# Minibinder mutations against dephospho-CoA kinase

The target is dephospho-CoA kinase from Lentisphaerota.

Target sequence: MTFNYPSSVIGLSGGIGCGKSTALKIFSELECTIIESDKIVHELYEENSEDSARFRKILTDKWGNEVLTEGNLDRKKIGKIVFTNKNALEWLNSNTHPYVFSRAEMIIKASPKSRIIIFDIPLLFELGIEKDFSSTIAIWTNKEQQTKRLKARNWTEHEIYERIKNQLTPDIKLERASYGIINTGDLNYLKEQCKQILIKITKKINQKDGK

Starting binder: MTVRVLRILLKKDPFLSKIALRNAAKDLREQKEKLRDDDDDDDDDDDEEKFEEDKKEAIEMAKILIEAYEESDDEEDEENLEEIRELLEEIEEM

A model of the two together, with the target as the first chain:
């Protein structure tokens, strides 16, 4: 069976409020290369490149120049458009993803073959692309901690509901992924889980490559 | 956390199930401290009923994990089994 990505490239997903940034920091400290889809999107909005110019035209053709502030895409204005409109959100995502994956593939190609790369894709399972990876990771957290994290970021109950209803449940993501991480809020437990997963991933890579 | 989630975790990795039990024990300790500190809490959460229900689920989780680890012949599972037994005793004493 052939995957679209090398066995050293790991797809990672977690729901909103799952505490993903802490897990990604731990993997980075363990010498993994981290590709964050959200950071690539942020760069696309702010950089001055041919890709960014093309992306701006796509969005202004759809929603008009009102989504611009001083000639640049305004994430706040675009956020308001898609926050209450599922179809608009799906349209935005489908037009954003090609740039994200193209940029990620450039990073992967530039990386040493032995480097484990964690590719953070929030909608990994919703898009059905987990099958492109030899291994995937899902981050699970309970509803209480999820809510606490989102409220600490000043999310309202309505905002939390709108985002959660468009995503697969944490239980389903955990079931489908190759590996799980249980984010209890305890940093030591989180570190131990990340270490164990890397040991298992490295063993799987060596078995496939070294026979 | 429910028995369904525990069964998913057992299928993936017993280590994950142990982490879930540690988390359940931590939550129970926090609930117990809240019950002592908030004697005049009068909303309809029924905090004492929730504590007892959560405690019952945690005990069930621990017993399921003990059974699974006792069937293993992996030497690392002996340390895991002892920790799970200690957590069960702690939870039962709450």
């Amino acid at each position: 069976m052939t995957f679209n990505y090398p066995s050293s490239v790991i797809g990672l997903s977690g729901g909103i409020g799952c505490g993903k940034s802490t897990a990604l920091k731990i993997f980075s400290e363990l010498e993994c290369t981290i590709i964050e889809s959200d950071k690539i999107v942020h760069e696309l909005y702010e950089e001055n490149s041919e890709d960014s110019a093309r992306f701006r035209k796509i969005l202004t053709d759809k929603w008009g120049n009102e989504v611009l502030t001083e000639g640049n895409l305004d994430r706040k204005k675009i956020g308001k458009i898609v926050f209450t409109n599922k179809n608009a959100l799906e349209w935005l995502n489908s037009n954003t993803h090609p740039y994200v994956f193209s940029r990620a593939e450039m990073i992967i190609k530039a990386s040493p073959k032995s480097r484990i790369i964690i590719f953070d894709i929030p909608l990994l399972f919703e898009l059905g692309i987990e099958k492109d990876f030899s291994s995937t990771i899902a981050i699970w957290t309970n509803k209480e901690q999820q809510t606490k994290r989102l409220k600490a970021r000043n999310w309202t109950e309505h905002e939390i509901y709108e985002r959660i209803k468009n995503q697969l449940t944490p239980d389903i993501k955990l079931e489908r992924a190759s590996y799980g991480i249980i984010n209890t809020g305890d940093l030591n437990y989180l570190k131990e889980q990340c270490k164990q997963i890397l040991i298992k991933i490295t063993k799987k890579i060596n078995q496939k490559d070294g026979k | 956390m429910t028995v369904r989630v525990l069964r998913i975790l057992l299928k993936k990795d017993p280590f994950l199930s142990k982490i879930a039990l540690r988390n359940a024990a931590k939550d129970l300790r926090e609930q117990k401290e809240k019950l002592r500190d908030d004697d005049d809490d009068d909303d309809d959460d029924d905090d004492e009923e929730k504590f007892e229900e959560d405690k019952k689920e945690a005990i069930e989780m621990a017993k399921i994990l003990i059974e699974a680890y006792e069937e293993s012949d992996d030497e690392e599972d002996e340390e895991n089994l002892e920790e799970i037994r200690e957590l069960l005793e702690e939870i039962e004493e709450m």

All structures and effects on binding are computed predictions, not measurements.

## Helices 1 and 2 and their connecting loop

The first design carries F15P/N23R in helix 2, where F15 lies against target E192 and Q196, and N23 against target T184. It is expected to fall short of the reference, here the starting binder, in binding the target. No reliable placement emerges. Proline may disturb the helix, but its effect cannot be separated from the arginine's.

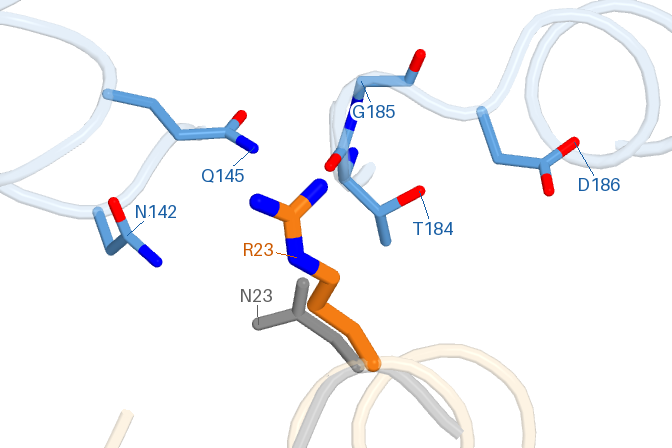
N23R overlaid on the earlier design's pose near target T184 and D186, with the old side chain gray, the new one orange and target residues blue. Only one of the repeated predictions is pictured each time, with dashes for its possible hydrogen bonds; the description keeps to bonds found in a majority of the models.

I8P/I19L replaces the helix 1 isoleucine touching target L174 and E175 and the helix 2 isoleucine touching target Y189 and Q193. This design is probably a weaker binder than the reference. Its position on the target is uncertain. Proline, which cannot donate a helical backbone hydrogen bond, is a likelier cause than the conservative leucine.

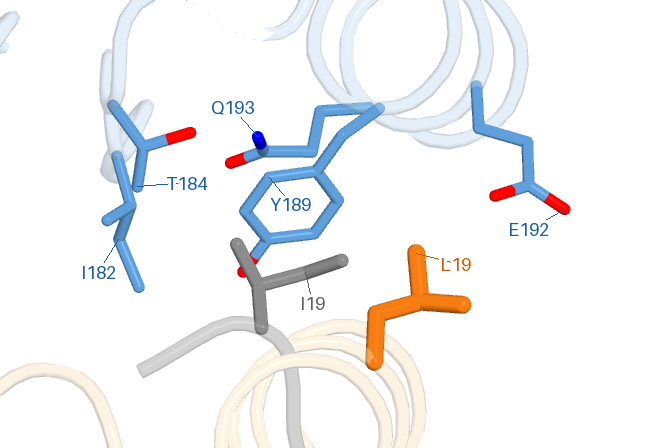
I19L near target Y189, E192 and Q193.

D13Y/R22Q/N23D changes the loop residue that forms a salt bridge with target K200, plus helix 2 residues touching target Y189 and T184. According to the structural model, these mutations decrease binding. The complex is poorly defined, and the missing charge at binder position 13 is one possible reason.

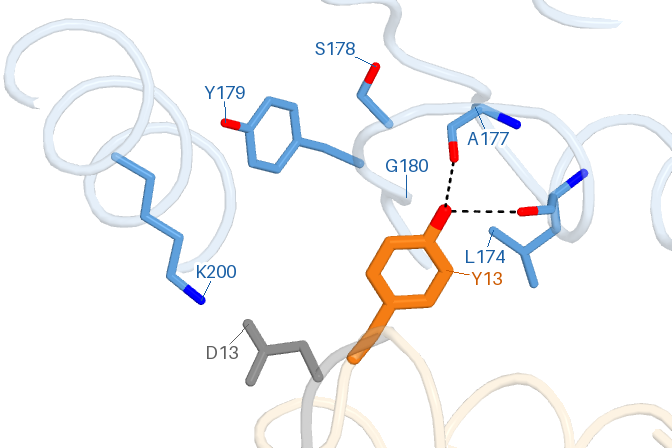
D13Y near target Y179, G180 and K200.

In helix 1, R4H replaces an arginine that forms salt bridges with target D171 and E175. With histidine swapped in, the binder is predicted to end up weaker. It has no dependable docking position. Shorter and mostly uncharged, histidine probably cannot substitute for arginine at this acidic pair.

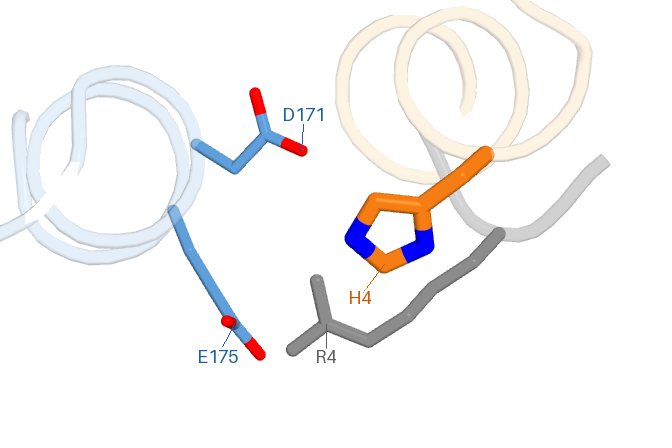
R4H beside target D171 and E175.

V5I/F15I alters the helix 1 valine touching target D171 and the phenylalanine lying against target E192 and Q196. The design is expected to surpass the reference by a wide margin and becomes the new reference. Binder I5 reaches target W140 and L174, while I15 keeps the Q196 contact. Binder K12 gains contact with target Y179, though binder R4 loses its E175 bridge. Isoleucine's extra carbon plausibly fills hydrophobic space at position 5, but either mutation could contribute.

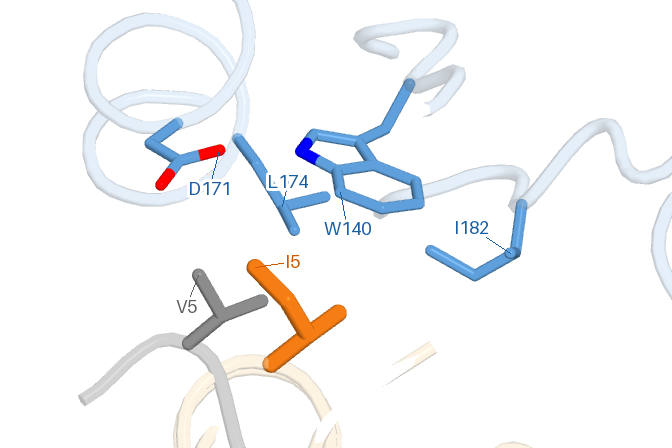
V5I among target W140, D171, L174 and I182.

## Helix 2 and the surface around target Y189

In the reference, binder A20 only grazes target Y189, and binder R22 forms a salt bridge with target E192. Carrying A20Q/R22K, the binder is probably much weaker. Q20 hydrogen-bonds to target Y189 and Q193 and touches I182, and K22 preserves the bridge. However, binder I15 loses target Q196 and binder L16 loses target Q193. The larger residue at position 20 may shift the helix, at a cost its new bonds do not repay.

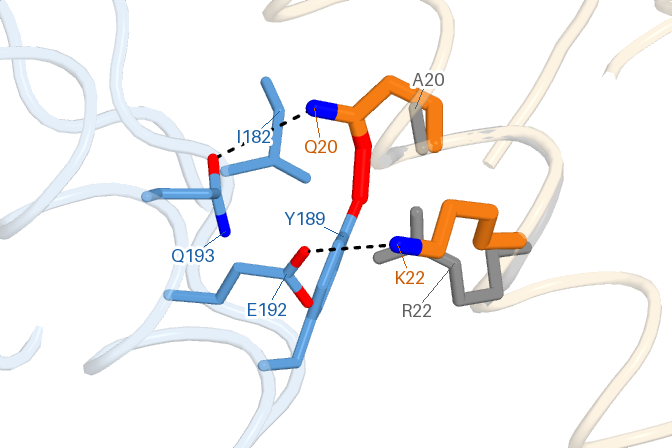
A20Q/R22K near target I182, Y189, E192 and Q193.

K18L changes a helix 2 residue with no persistent target contact. In the model it increases binding, and it is carried forward. L18 also stays off the target. Binder I5 gains contact with target I182, while the bridge from binder R22 to target E192 disappears. Leucine might steady the binder's fold, but the contacts offer no clear explanation.

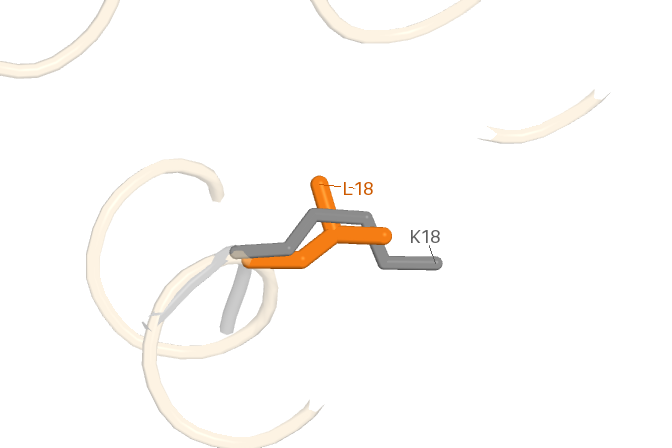
K18L, with no target residue close enough to draw.

A20K/D27Y replaces the alanine skimming target Y189 and a helix 2 aspartate near the like charge of target D186. With both swapped in, predicted binding ends up far weaker. The model cannot settle on a placement. Removing a repulsion should help in principle, so crowding by lysine or tyrosine is a possible cause.

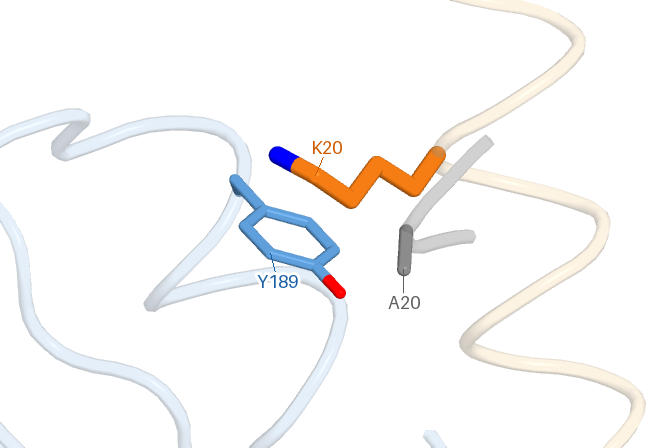
A20K beside target Y189.

## The salt bridges and the outer surface

R4A/I5M/K26L changes three contacting residues: R4 bridges to target D171 and E175, I5 touches target W140, L174 and I182, and K26 in helix 2 bridges to target D186. The design is expected to fall far short of the reference. No trustworthy arrangement is found. Losing both positive charges probably matters, and leaves methionine's own effect unknown.

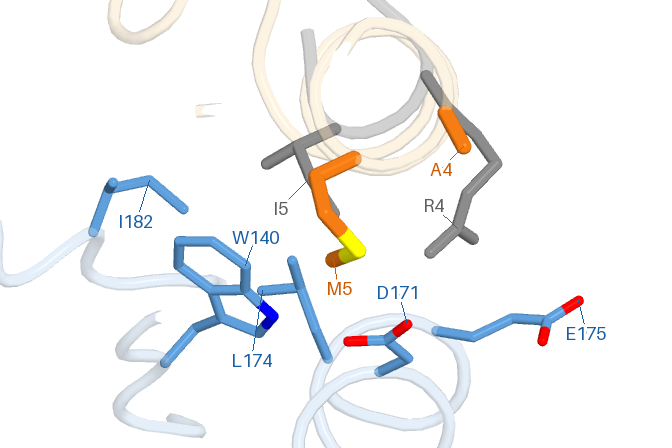
R4A/I5M near target W140, D171, L174, E175 and I182.

P14K/D47K/E93A alters positions in helices 2, 3 and 4, none in steady contact with the target. This design is probably a stronger binder and becomes the reference. The new residues also make no lasting contact, but binder D13 gains a salt bridge with target K200, and binder D27 no longer sits close to target D186. An adjustment of helix 2 or the binder's less negative charge could be responsible, and no single mutation can be credited.

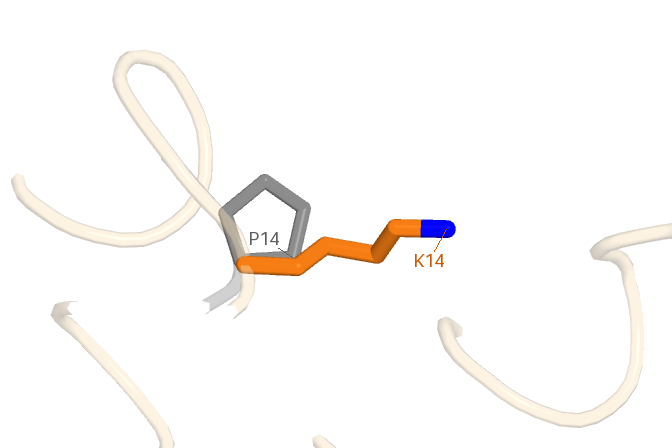
P14K, with no target residue within drawing range.

N23S shortens a helix 2 residue that now rests against target Y189. The model indicates decreased binding. S23 still touches Y189, while binder K12 loses contact with target S178. Serine may cover the ring less fully, although the contacts explain little of the decline.

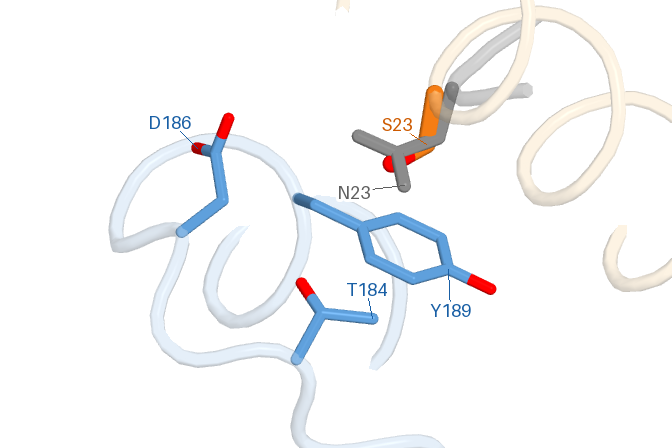
N23S near target T184, D186 and Y189.

E67D/L81A/E82K changes residues in helices 3 and 4 that lack consistent target contact. With these swapped in, the design is predicted to bind about as well as the reference, which is retained. The replacements also stay clear of the target, which likely accounts for their tolerance.

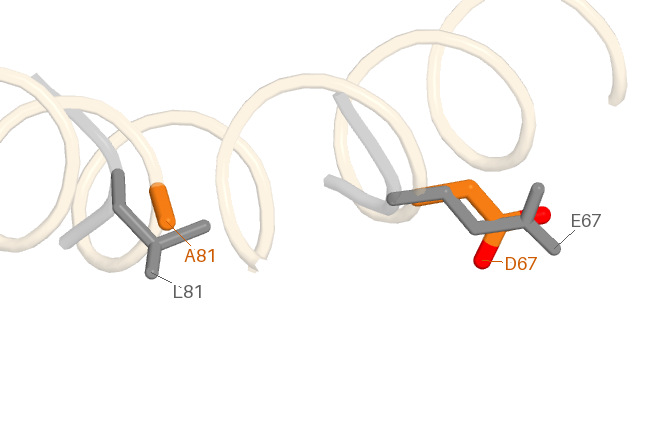
E67D/L81A, with no target residue near enough to show.

## The central contacts and the end of helix 2

K12D/L16I/A20M spans both contacting helices. K12 hydrogen-bonds to the backbone of target L174, E175 and A177 and touches S178 and Y179. L16 lies against target Q193, Q196 and I197, and A20 grazes target Y189. The design is expected to fall well below the reference in binding. D12 only brushes target A177 and S178, I16 loses target Q196, and M20 touches target I182. Short, negative aspartate cannot donate lysine's hydrogen bonds to backbone carbonyls, a likely cause, though the other mutations may share in the loss.

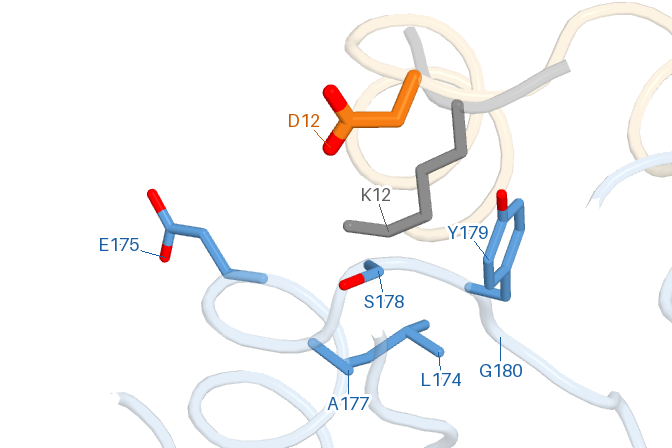
K12D beside target L174, E175, A177, S178 and Y179.

I5S/K26R replaces the isoleucine against target W140, L174 and I182 and the lysine bridging to target D186. Carrying both, the binder is probably much weaker than the reference. S5 keeps only target W140, and R26 gives up the bridge for a faint contact with target E192. Small, polar serine likely leaves the hydrophobic patch underfilled, and the lost bridge may add to the cost.

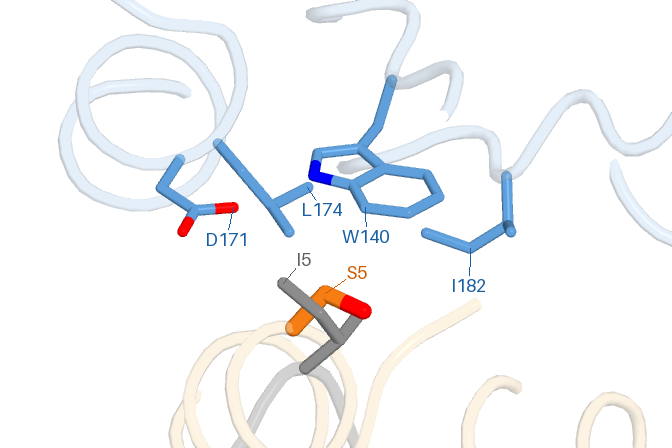
I5S among target W140, D171, L174 and I182.

D37E lengthens a helix 2 residue that has no stable target contact. In the model, binding is essentially unaffected, and the reference stays. E37 keeps the charge and remains off the target, so little change is unsurprising.

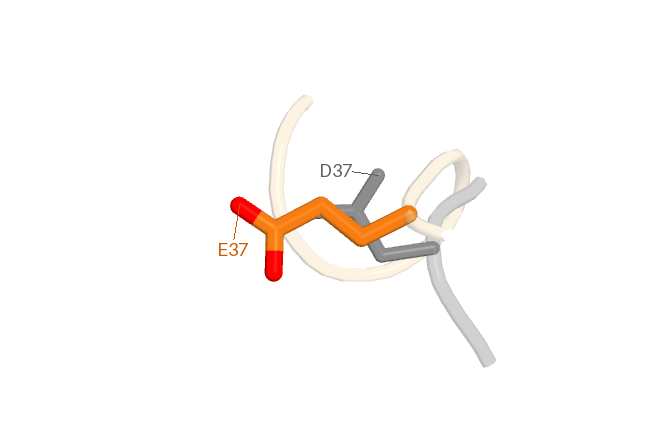
D37E, with no target residue close enough to appear.

## The interface as a whole

The best design carries V5I/P14K/F15I/K18L/D47K/E93A. Its interface is confidently modelled, and it is predicted to bind far better than the starting binder.

Final binder: MTVRILRILLKKDKILSLIALRNAAKDLREQKEKLRDDDDDDDDDDKEEKFEEDKKEAIEMAKILIEAYEESDDEEDEENLEEIRELLEEIEAM

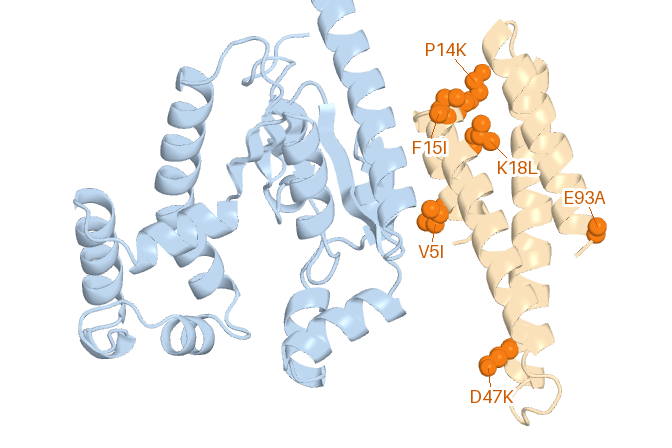
The final complex, with the target pale blue, the binder pale orange and side chains that differ from the start as orange spheres.

On binder helix 1, the predictions favor hydrophobic I5, I8 and L9 over the target patch formed by W140, L174, G180 and I182. They also favor arginine at binder position 4 for target D171, and lysine at position 12 for the target backbone at L174, E175 and A177. In the loop, acidic binder D13 complements target K200.

On helix 2, the favored design lays aliphatic I15, L16 and I19 along target Y189, E192, Q193, Q196 and I197. It keeps a small alanine at position 20, N23 against target Y189, and K26 paired with target D186.

The predictions disfavor histidine at binder position 4 and serine at 23, each tested alone. On evidence from combined mutations only, they also argue against introducing proline into the contacting helices, a small polar residue at 5, an acid at 12, larger side chains at 20, and replacing K26.